# Nanobody variants against an inovirus Gp2 family protein

The target is a bacterial inovirus Gp2 family protein.

Target sequence: MYTESNVKLSCNALWQKCVLATLYRAAATHPEIKLLQFKLIPGQGINKAIPSLMADFTGELHRLISEYLQCKRRKDQSVEPTPLYYLWSREAVANDTTPYLMVLLLNNDVWCKSREVVVLRNLIEQAWGKVLGEDNSITHLVVYPEVLSLVFDAANTYNAEPGVLEQTARAYIESHATIERHLGCSDF

Starting nanobody, numbered sequentially along the chain: DVQLVESGGGLVQPGGSLRLSCAASGFTFSNYFMGWFRQAPGKEREFIGSILPRTNLTFYAVSEKGRFTISRDNSKNTLYLQMNSLRPEDTAVYYCAANKDLFFNGNVYWGQGTLVTVSS

The two are predicted to dock like this:
């Protein structure tokens, strides 16, 4: 359940605008969008006051995805590199094990098959392991929900009624019944 | 206590239709994301689709787009799955699920399941 306050309302308004802008930019780039959610756990004993942690993660993930798509492009010349669209949040009152909640907004034409989703999960784990400085398996530090991804057609998003993107943004924000969060999204 | 009880499973011929129900109690039904999952013998549980708490907006796994329809009746605390054009590969135990998150992240409430058998 979402609890309202003047402080939370102000933060939610900014967050809602950021979420909507990110969704609209992804919709302008991808005809069908895959939303993929996961949690990134910093790990016990890691003091993560590093300001660049999520910037480093998203940068490394984008690099790994681009390398994978370059390989795929040699075999299937229809695949083009695209920007990585993402959203993340973390509870503001946090400790070393409080996760970052991460959503990627991907081209579903590229990532629709289950084999491709397995590859994507491996790339996420590689990126997180690298930014944490871990050589060992970090599978337990990336947590996936029961619904790994949701797909919708960007063309069905607007007009005379609240669009799918607006409803998805509201549902995403309301799914997190916390009072205060640190937030991040793709640059524009 | 949260309870989810699925019903409506059974034996159906290929090409047939079946409607599953999930009766919910122990929580404010209209505030939860509700979903359907299934598990075929020897396979991992897979997502079928979900429905948002405040709208009729539904999300479906790509493989199930077009044959299955999810709906909810908040006045009866009941979730529905309409399945059409059934095939033998749809044979599975079907589960109702409830969660506060769009992606069912965290502690998911599960029903006991109802068996659907599509026999050729």
């Amino acid at each position: 359940m979402y609890t309202e306050s003047n402080v939370k309302l102000s933060c939610n308004a900014l967050w809602q605008k950021c979420v909507l802008a990110t969704l609209y930019r992804a919709a302008a780039t991808h005809p069908e969008i895959k939303l993929l959610q996961f949690k990134l756990i910093p790990g016990q004993g890691i003091n993560k006051a590093i300001p660049s942690l999520m910037a480093d993660f998203t940068g490394e993930l984008h690099r790994l995805i681009s390398e994978y798509l370059q390989c795929k492009r040699r075999k299937d010349q229809s695949v083009e590199p695209t920007p990585l669209y993402y959203l993340w949040s973390r509870e503001a009152v946090a400790n070393d094990t409080t996760p970052y909640l991460m959503v990627l907004l991907l081209n579903n034409d590229v990532w629709c098959k289950s084999r491709e989703v397995v590859v994507l999960r491996n790339l996420i784990e590689q990126a997180w392991g690298k930014v944490l400085g871990e050589d060992n398996s970090i599978t337990h530090l990336v947590v996936y929900p029961e619904v790994l991804s949701l797909v919708f057609d960007a063309a069905n998003t607007y007009n005379a009624e609240p669009g799918v993107l607006e409803q998805t943004a509201r549902a995403y924000i309301e799914s997190h019944a916390t009072i205060e969060r640190h937030l991040g999204c793709s640059d524009f | 206590d949260v309870q989810l009880v699925e019903s409506g499973g059974g034996l159906v011929q290929p090409g047939g239709s079946l409607r599953l129900s999930c009766a919910a109690s122990g929580f404010t039904f209209s505030n939860y994301f509700m979903g359907w999952f299934r598990q075929a013998p020897g396979k991992e549980r897979e997502f079928i689709g979900s429905i948002l708490p405040r709208t009729n907006l539904t999300f479906y796994a790509v493989s199930e787009k077009g044959r299955f329809t999810i709906s909810r009746d908040n006045s009866k605390n009941t979730l529905y799955l309409q399945m059409n054009s059934l095939r033998p590969e749809d044979t599975a135990v079907y589960y109702c699920a409830a969660n506060k998150d769009l992606f069912f992240n965290g502690n998911v409430y599960w029903g006991q399941g109802t068996l659907v058998t599509v026999s050729s």

All structures and binding outcomes here are computed predictions, not measurements.

1. The F59Y design shows a gain in predicted binding over the starting nanobody. In the binder's CDR2, Phe59 rests against target Leu150. Tyr59 keeps that contact, extends to target Val151 and Phe152, and hydrogen-bonds to the Val151 backbone, while binder CDR3 trades contacts with target Ser175 for a bond to His176. The hydroxyl probably helps by adding a polar anchor without sacrificing the ring. F59Y is carried forward.

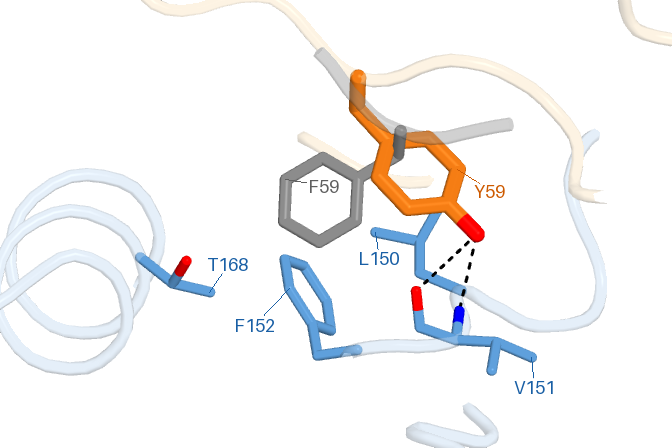
F59Y, with the old side chain gray, the new one orange, and target Leu150, Val151, Phe152 and Thr168 blue. The close-ups each come from a single predicted structure, whose polar contacts are dashed; the discussion ignores those that don't recur across predictions.

2. With L52G and N99S, the binder is predicted to grip the target far more tightly. Leu52 in CDR2 lies against target Ala171, whereas Gly52 has no steady partner, and neither residue at CDR3 position 99 has one. The binder shifts, pairing its Tyr60 backbone with that of target Val151 and restoring a bond from its Leu102 to target Ser175, although its Phe103 loses a backbone bond to target Val147. Removing bulk may allow a better seating, but the two mutations' effects cannot be separated. Both are kept.

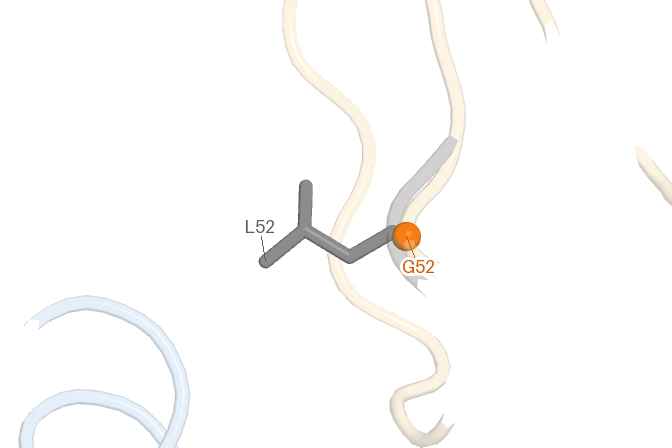
L52G, with the old binder laid onto the new pose and no target residue near enough to draw.

3. The predicted change in binding for F103R is a large decrease. Phe103, in the binder's CDR3, sits among target Leu35, Gln37, Val103 and Leu150, a mostly nonpolar patch of strand residues. With arginine, the binder cannot be placed reliably. A likely reason is the cost of burying a charge where a hydrophobic ring fits.

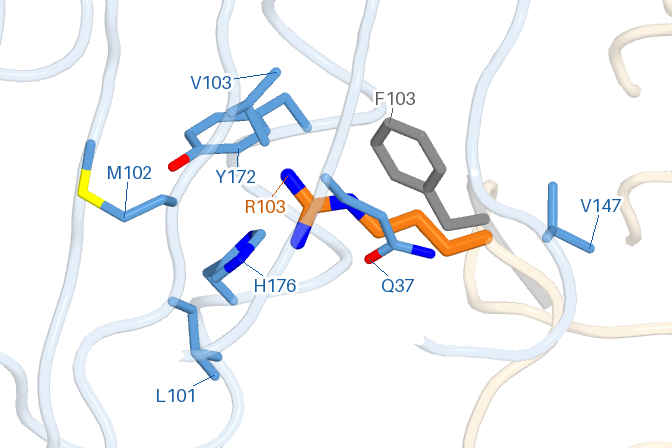
F103R laid onto the earlier design's pose, near target Gln37, Val103, Val147 and Tyr172.

4. For N105S, modelled binding shows a loss relative to the best design so far. Asn105 in CDR3 hydrogen-bonds to target Gln37, which also touches the binder's Phe103. Ser105 bonds to target Lys39 instead, and the pose moves, breaking the backbone pairing of binder Tyr60 with target Val151. Serine may be too short to reproduce the amide's bond.

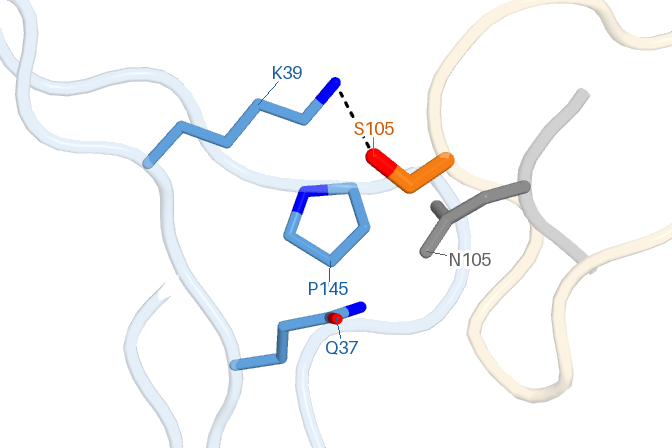
N105S beside target Gln37, Lys39 and Pro145.

5. The binder carrying R54N and K100L is expected to hold the target less tightly. Asn54 removes a CDR2 positive charge from the vicinity of target Arg170, while CDR3 position 100 only grazes target Ser175 as either lysine or leucine. The binder shifts and loses its Tyr60 and Leu102 hydrogen bonds to the target. Relieving repulsion would ordinarily help, so the local contacts do not explain the loss.

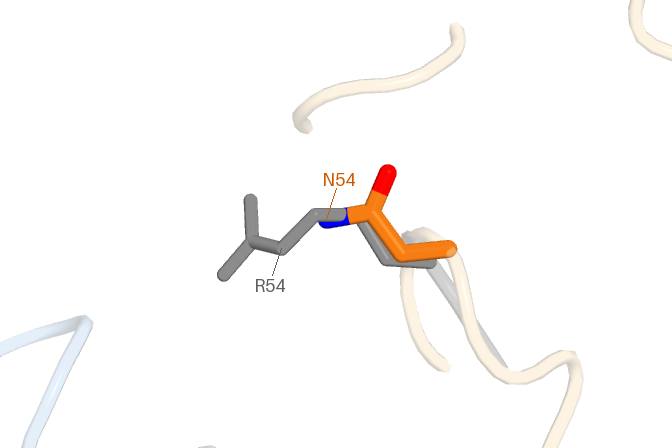
R54N, with the old binder superimposed on the new pose and no target residue close enough to show.

6. Computed binding is essentially unchanged by R54K. Binder Arg54 lies near the like charge of target Arg170, and Lys54 only brushes target Gln167. Neither makes a firm favorable contact, which may be why the exchange matters little. Arg54 stays.

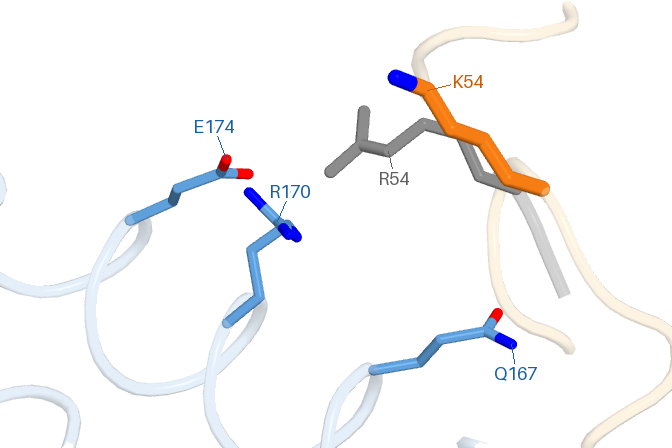
R54K with target Gln167, Arg170 and Glu174.

7. Combining L57T and N105S gives a large loss in predicted binding against the best design so far. In CDR2, Leu57 covers target Val164, whereas Thr57 hydrogen-bonds to target Gln167. Binder Ser105 touches target Pro145 instead of bonding to Gln37, and the pose shifts. Because the loss exceeds that of N105S alone, a polar bond at position 57 seems a poor substitute for hydrophobic contact.

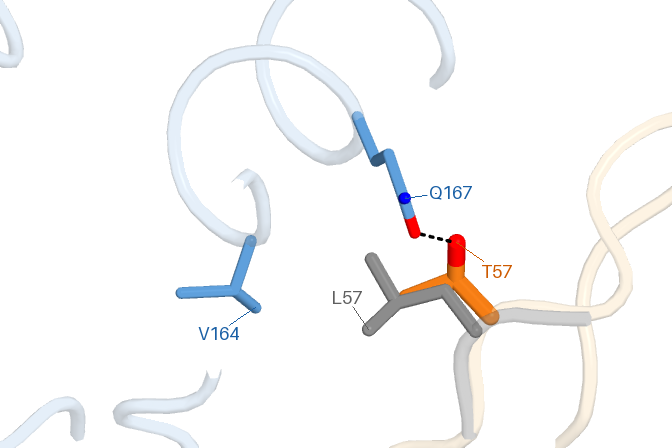
L57T near target Val164 and Gln167, with the old binder laid onto the new pose.

8. The R54T form is predicted to grip the target about as tightly as the best design so far. Threonine removes the charge near target Arg170 but makes only glancing contact with target Gln167. The apparent repulsion therefore seems to cost little, perhaps because water screens it. The mutation is not kept.

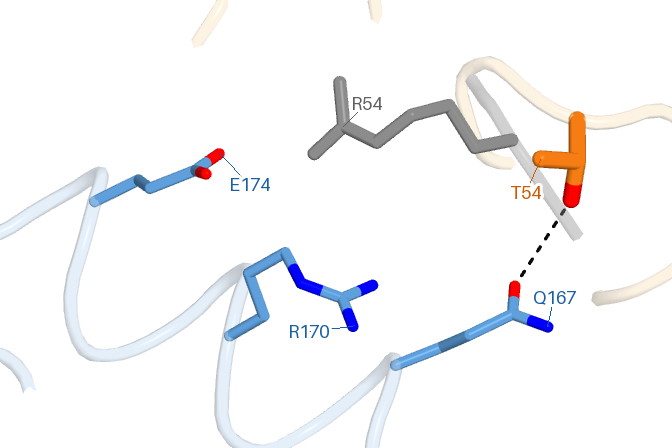
R54T with target Gln167, Arg170 and Glu174.

9. For G52A with Y59F, the computed change in binding is a large decrease. Binder Ala52, like glycine, has no steady partner. Binder Phe59 still meets target Leu150 and Phe152 and adds Ala171, but cannot make the hydrogen bond that Tyr59 now forms with target Thr168. The binder moves, and its Thr55 and Leu57 lose contact with the target helix. The missing hydroxyl, the added methyl group or both could be responsible.

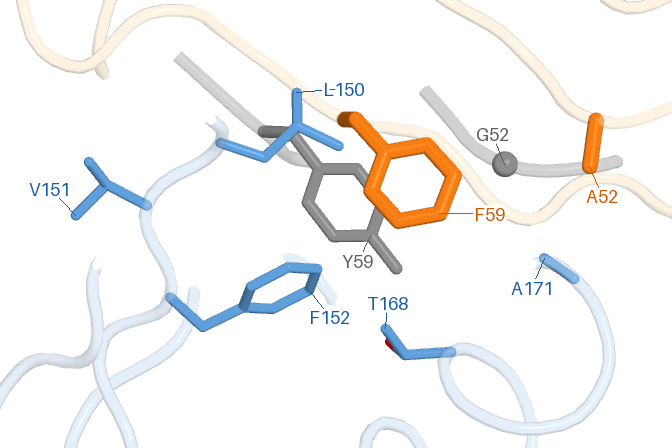
Y59F and G52A with target Leu150, Val151, Phe152, Thr168 and Ala171.

10. The design with D101L and F104D falls far below the best design so far in predicted binding. In CDR3, Leu101 makes fuller contact with target Ser175 than Asp101 does, while Asp104 exchanges phenylalanine's light touch on target Val147 for marginal contacts with target Gln37 and Leu101. The pose shifts, and framework Phe37 and Phe47 part from target Glu146 and Val147. Relocating the charge may disturb how CDR3 sits, though neither mutation is tested alone.

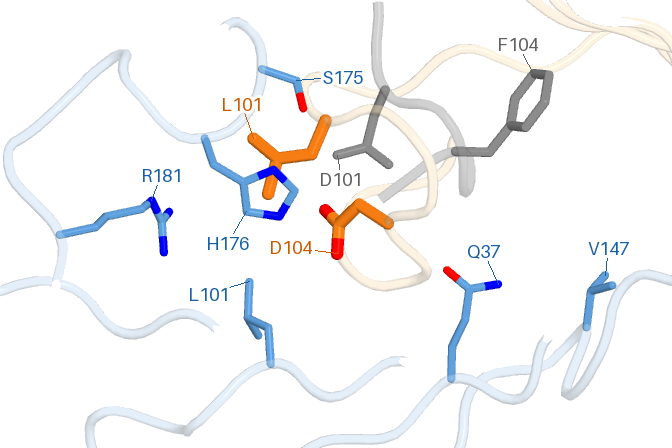
D101L and F104D with target Gln37, Leu101, Val147 and Ser175.

11. With F103Y and F104V, the binder's modelled grip is far weaker. No dependable pose emerges, so the new contacts are unknown. Tyrosine may push a hydroxyl into the patch around target Leu35, Val103 and Leu150, and the branched valine may alter the shape of CDR3.

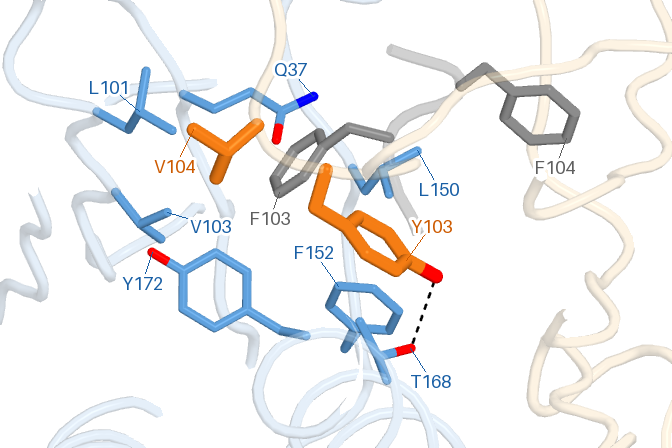
F103Y and F104V with target Gln37, Val103, Leu150 and Tyr172.

12. The predicted effect of L57I is an increase in binding. Binder Ile57 retains leucine's contact with target Val164 and also lies against Gln167, a turn along the same helix. Binder Tyr59 gains a hydrogen bond to that glutamine. Branching closer to the backbone appears to suit the helix surface, provided the side chain stays nonpolar. L57I is carried forward.

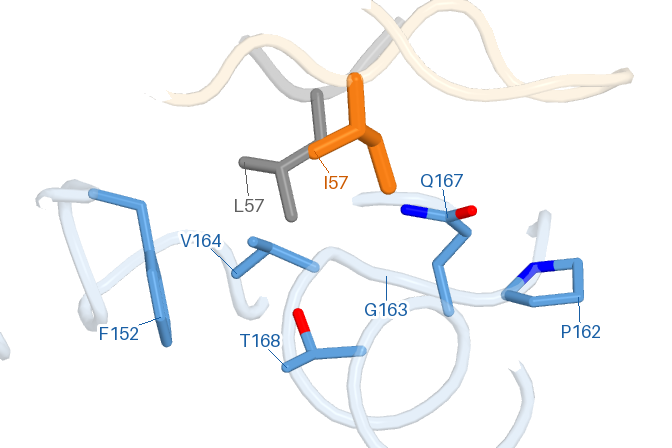
L57I with target Phe152, Val164, Gln167 and Thr168.

13. For N105T, computed binding shows a loss relative to the best design so far. Binder Thr105 only skims target Gln37, where asparagine makes a hydrogen bond, and the bond from binder Tyr59 to target Gln167 also disappears. As with serine, a short hydroxyl side chain seems unable to replace the amide.

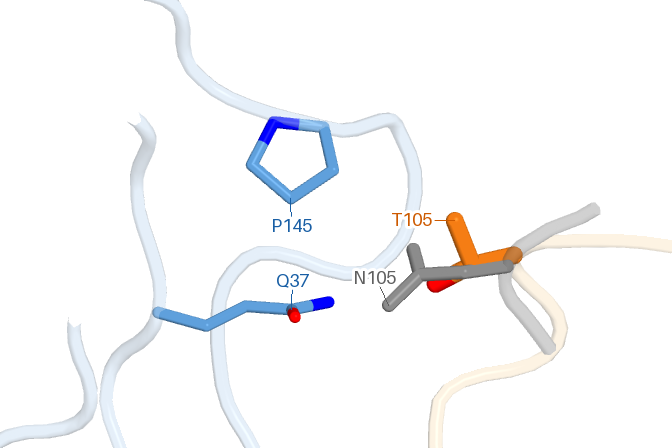
N105T beside target Gln37 and Pro145.

14. The Y59F form is expected to hold the target far less tightly. Binder Phe59 remains against target Leu150 and Thr168, but loses the contact with Phe152 and the hydrogen bonds to Gln167 and Thr168. Only the hydroxyl has been removed, which suggests that its bonds to the target helix are an important anchor in this pose.

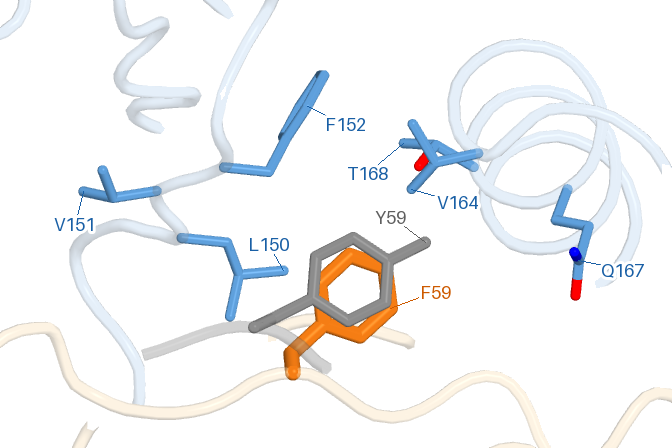
Y59F with target Leu150, Phe152, Gln167 and Thr168.

15. Predicted binding shows no appreciable change for R54N, and the mutation is not kept. Binder Asn54 avoids the like-charge pairing with target Arg170 but finds no lasting partner. This points to K100L, alone or in combination, as the source of the loss in design 5, although that design also lacks Ile57.

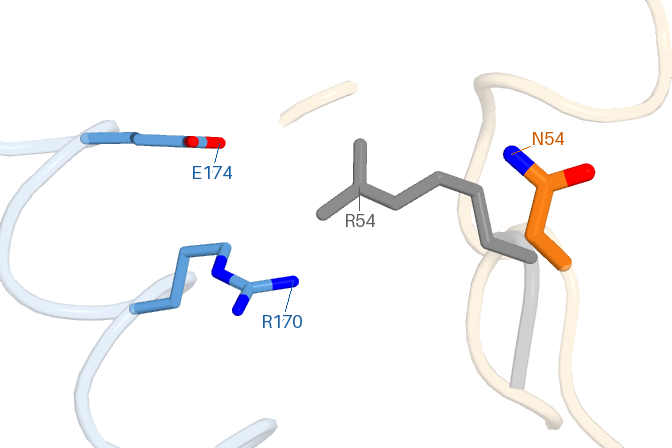
R54N with target Arg170 and Glu174.

16. Pairing Y59F with D101N gives a loss in modelled binding against the best design so far. Binder Phe59 again lacks the bonds to target Gln167 and Thr168, and binder Asn101 gives up aspartate's hydrogen bond to target Ser175. The loss is milder than for Y59F alone. New contacts from binder Tyr60 to target Glu32 and Val151 may partly compensate.

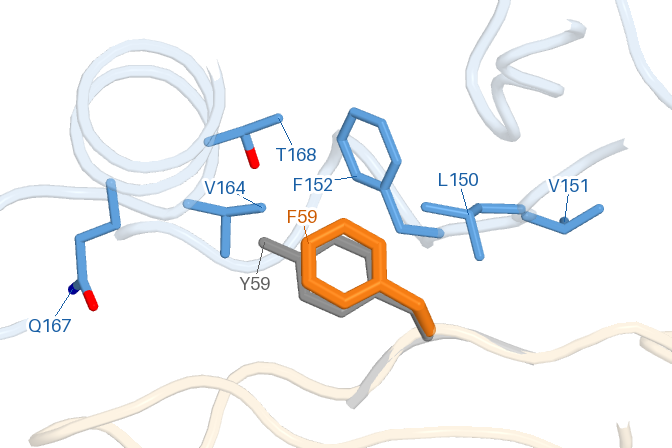
Y59F among target Leu150, Val151, Phe152, Gln167 and Thr168.

17. The binder with Y59Q and F103W is predicted to grip far less tightly, and its position on the target is uncertain. Glutamine removes the ring that lies on target Leu150 and Phe152, while tryptophan may be too large for the site beside target Leu35 and Val103. Either mutation could account for the result.

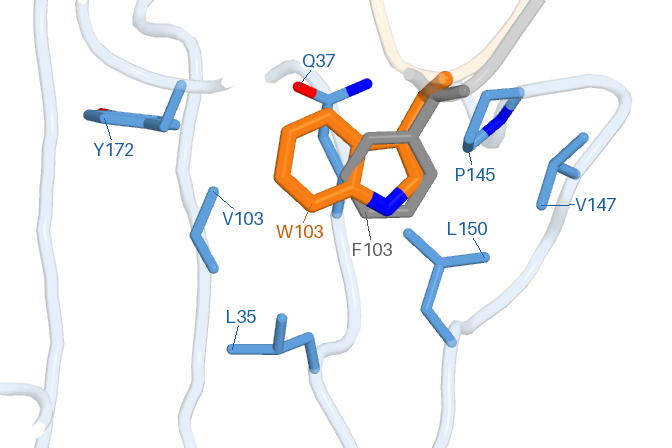
F103W with target Leu35, Gln37, Val103, Leu150 and Tyr172.

18. The computed change in binding for F103H is a large decrease. Binder His103 stays against target Gln37 and Leu150 and hydrogen-bonds to target Val147 and Tyr172, but leaves target Leu35 and Val103. Binder Asp101 also loses its bond to target Ser175. The new polar bonds apparently do not repay the lost hydrophobic contact and the cost of taking histidine out of water.

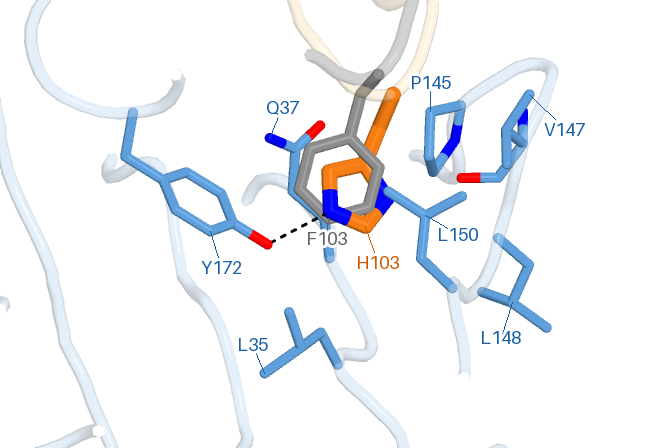
F103H with target Leu35, Gln37, Val147, Leu150 and Tyr172.

The best design overall is design 12, which carries L52G, L57I, F59Y and N99S. Its interface is modelled with confidence, and its predicted binding is far better than that of the starting nanobody.

Final sequence: DVQLVESGGGLVQPGGSLRLSCAASGFTFSNYFMGWFRQAPGKEREFIGSIGPRTNITYYAVSEKGRFTISRDNSKNTLYLQMNSLRPEDTAVYYCAASKDLFFNGNVYWGQGTLVTVSS

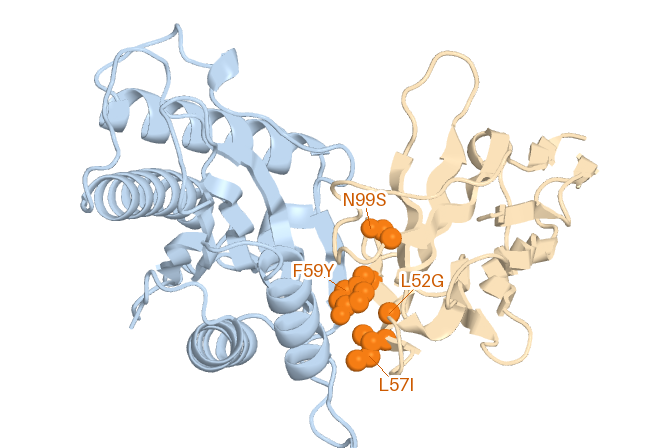
The final complex, with the target pale blue, the binder pale orange and the side chains that differ from the start as orange spheres.

Against this target, the predictions favor two distinct aromatic anchors on the binder. Position 103 needs phenylalanine for the patch around target Leu35, Val103 and Leu150. Position 59 needs tyrosine, with its ring on the target strand and its hydroxyl bonded to the helix at Gln167 and Thr168. In support, binder Ile57 fits against target Val164 and Gln167, and binder Asn105 offers an amide to target Gln37. The binder's Gly52 and Ser99 are favored as a pair despite making no steady contact, while its position 54 accepts arginine, lysine, threonine or asparagine.

The predictions disfavor arginine or histidine at binder position 103, removal of the Tyr59 hydroxyl, and serine or threonine at 105. Tyrosine or tryptophan at 103, threonine at 57, alanine at 52 and replacements at 100, 101 and 104 also warrant caution, although they appear only alongside other mutations.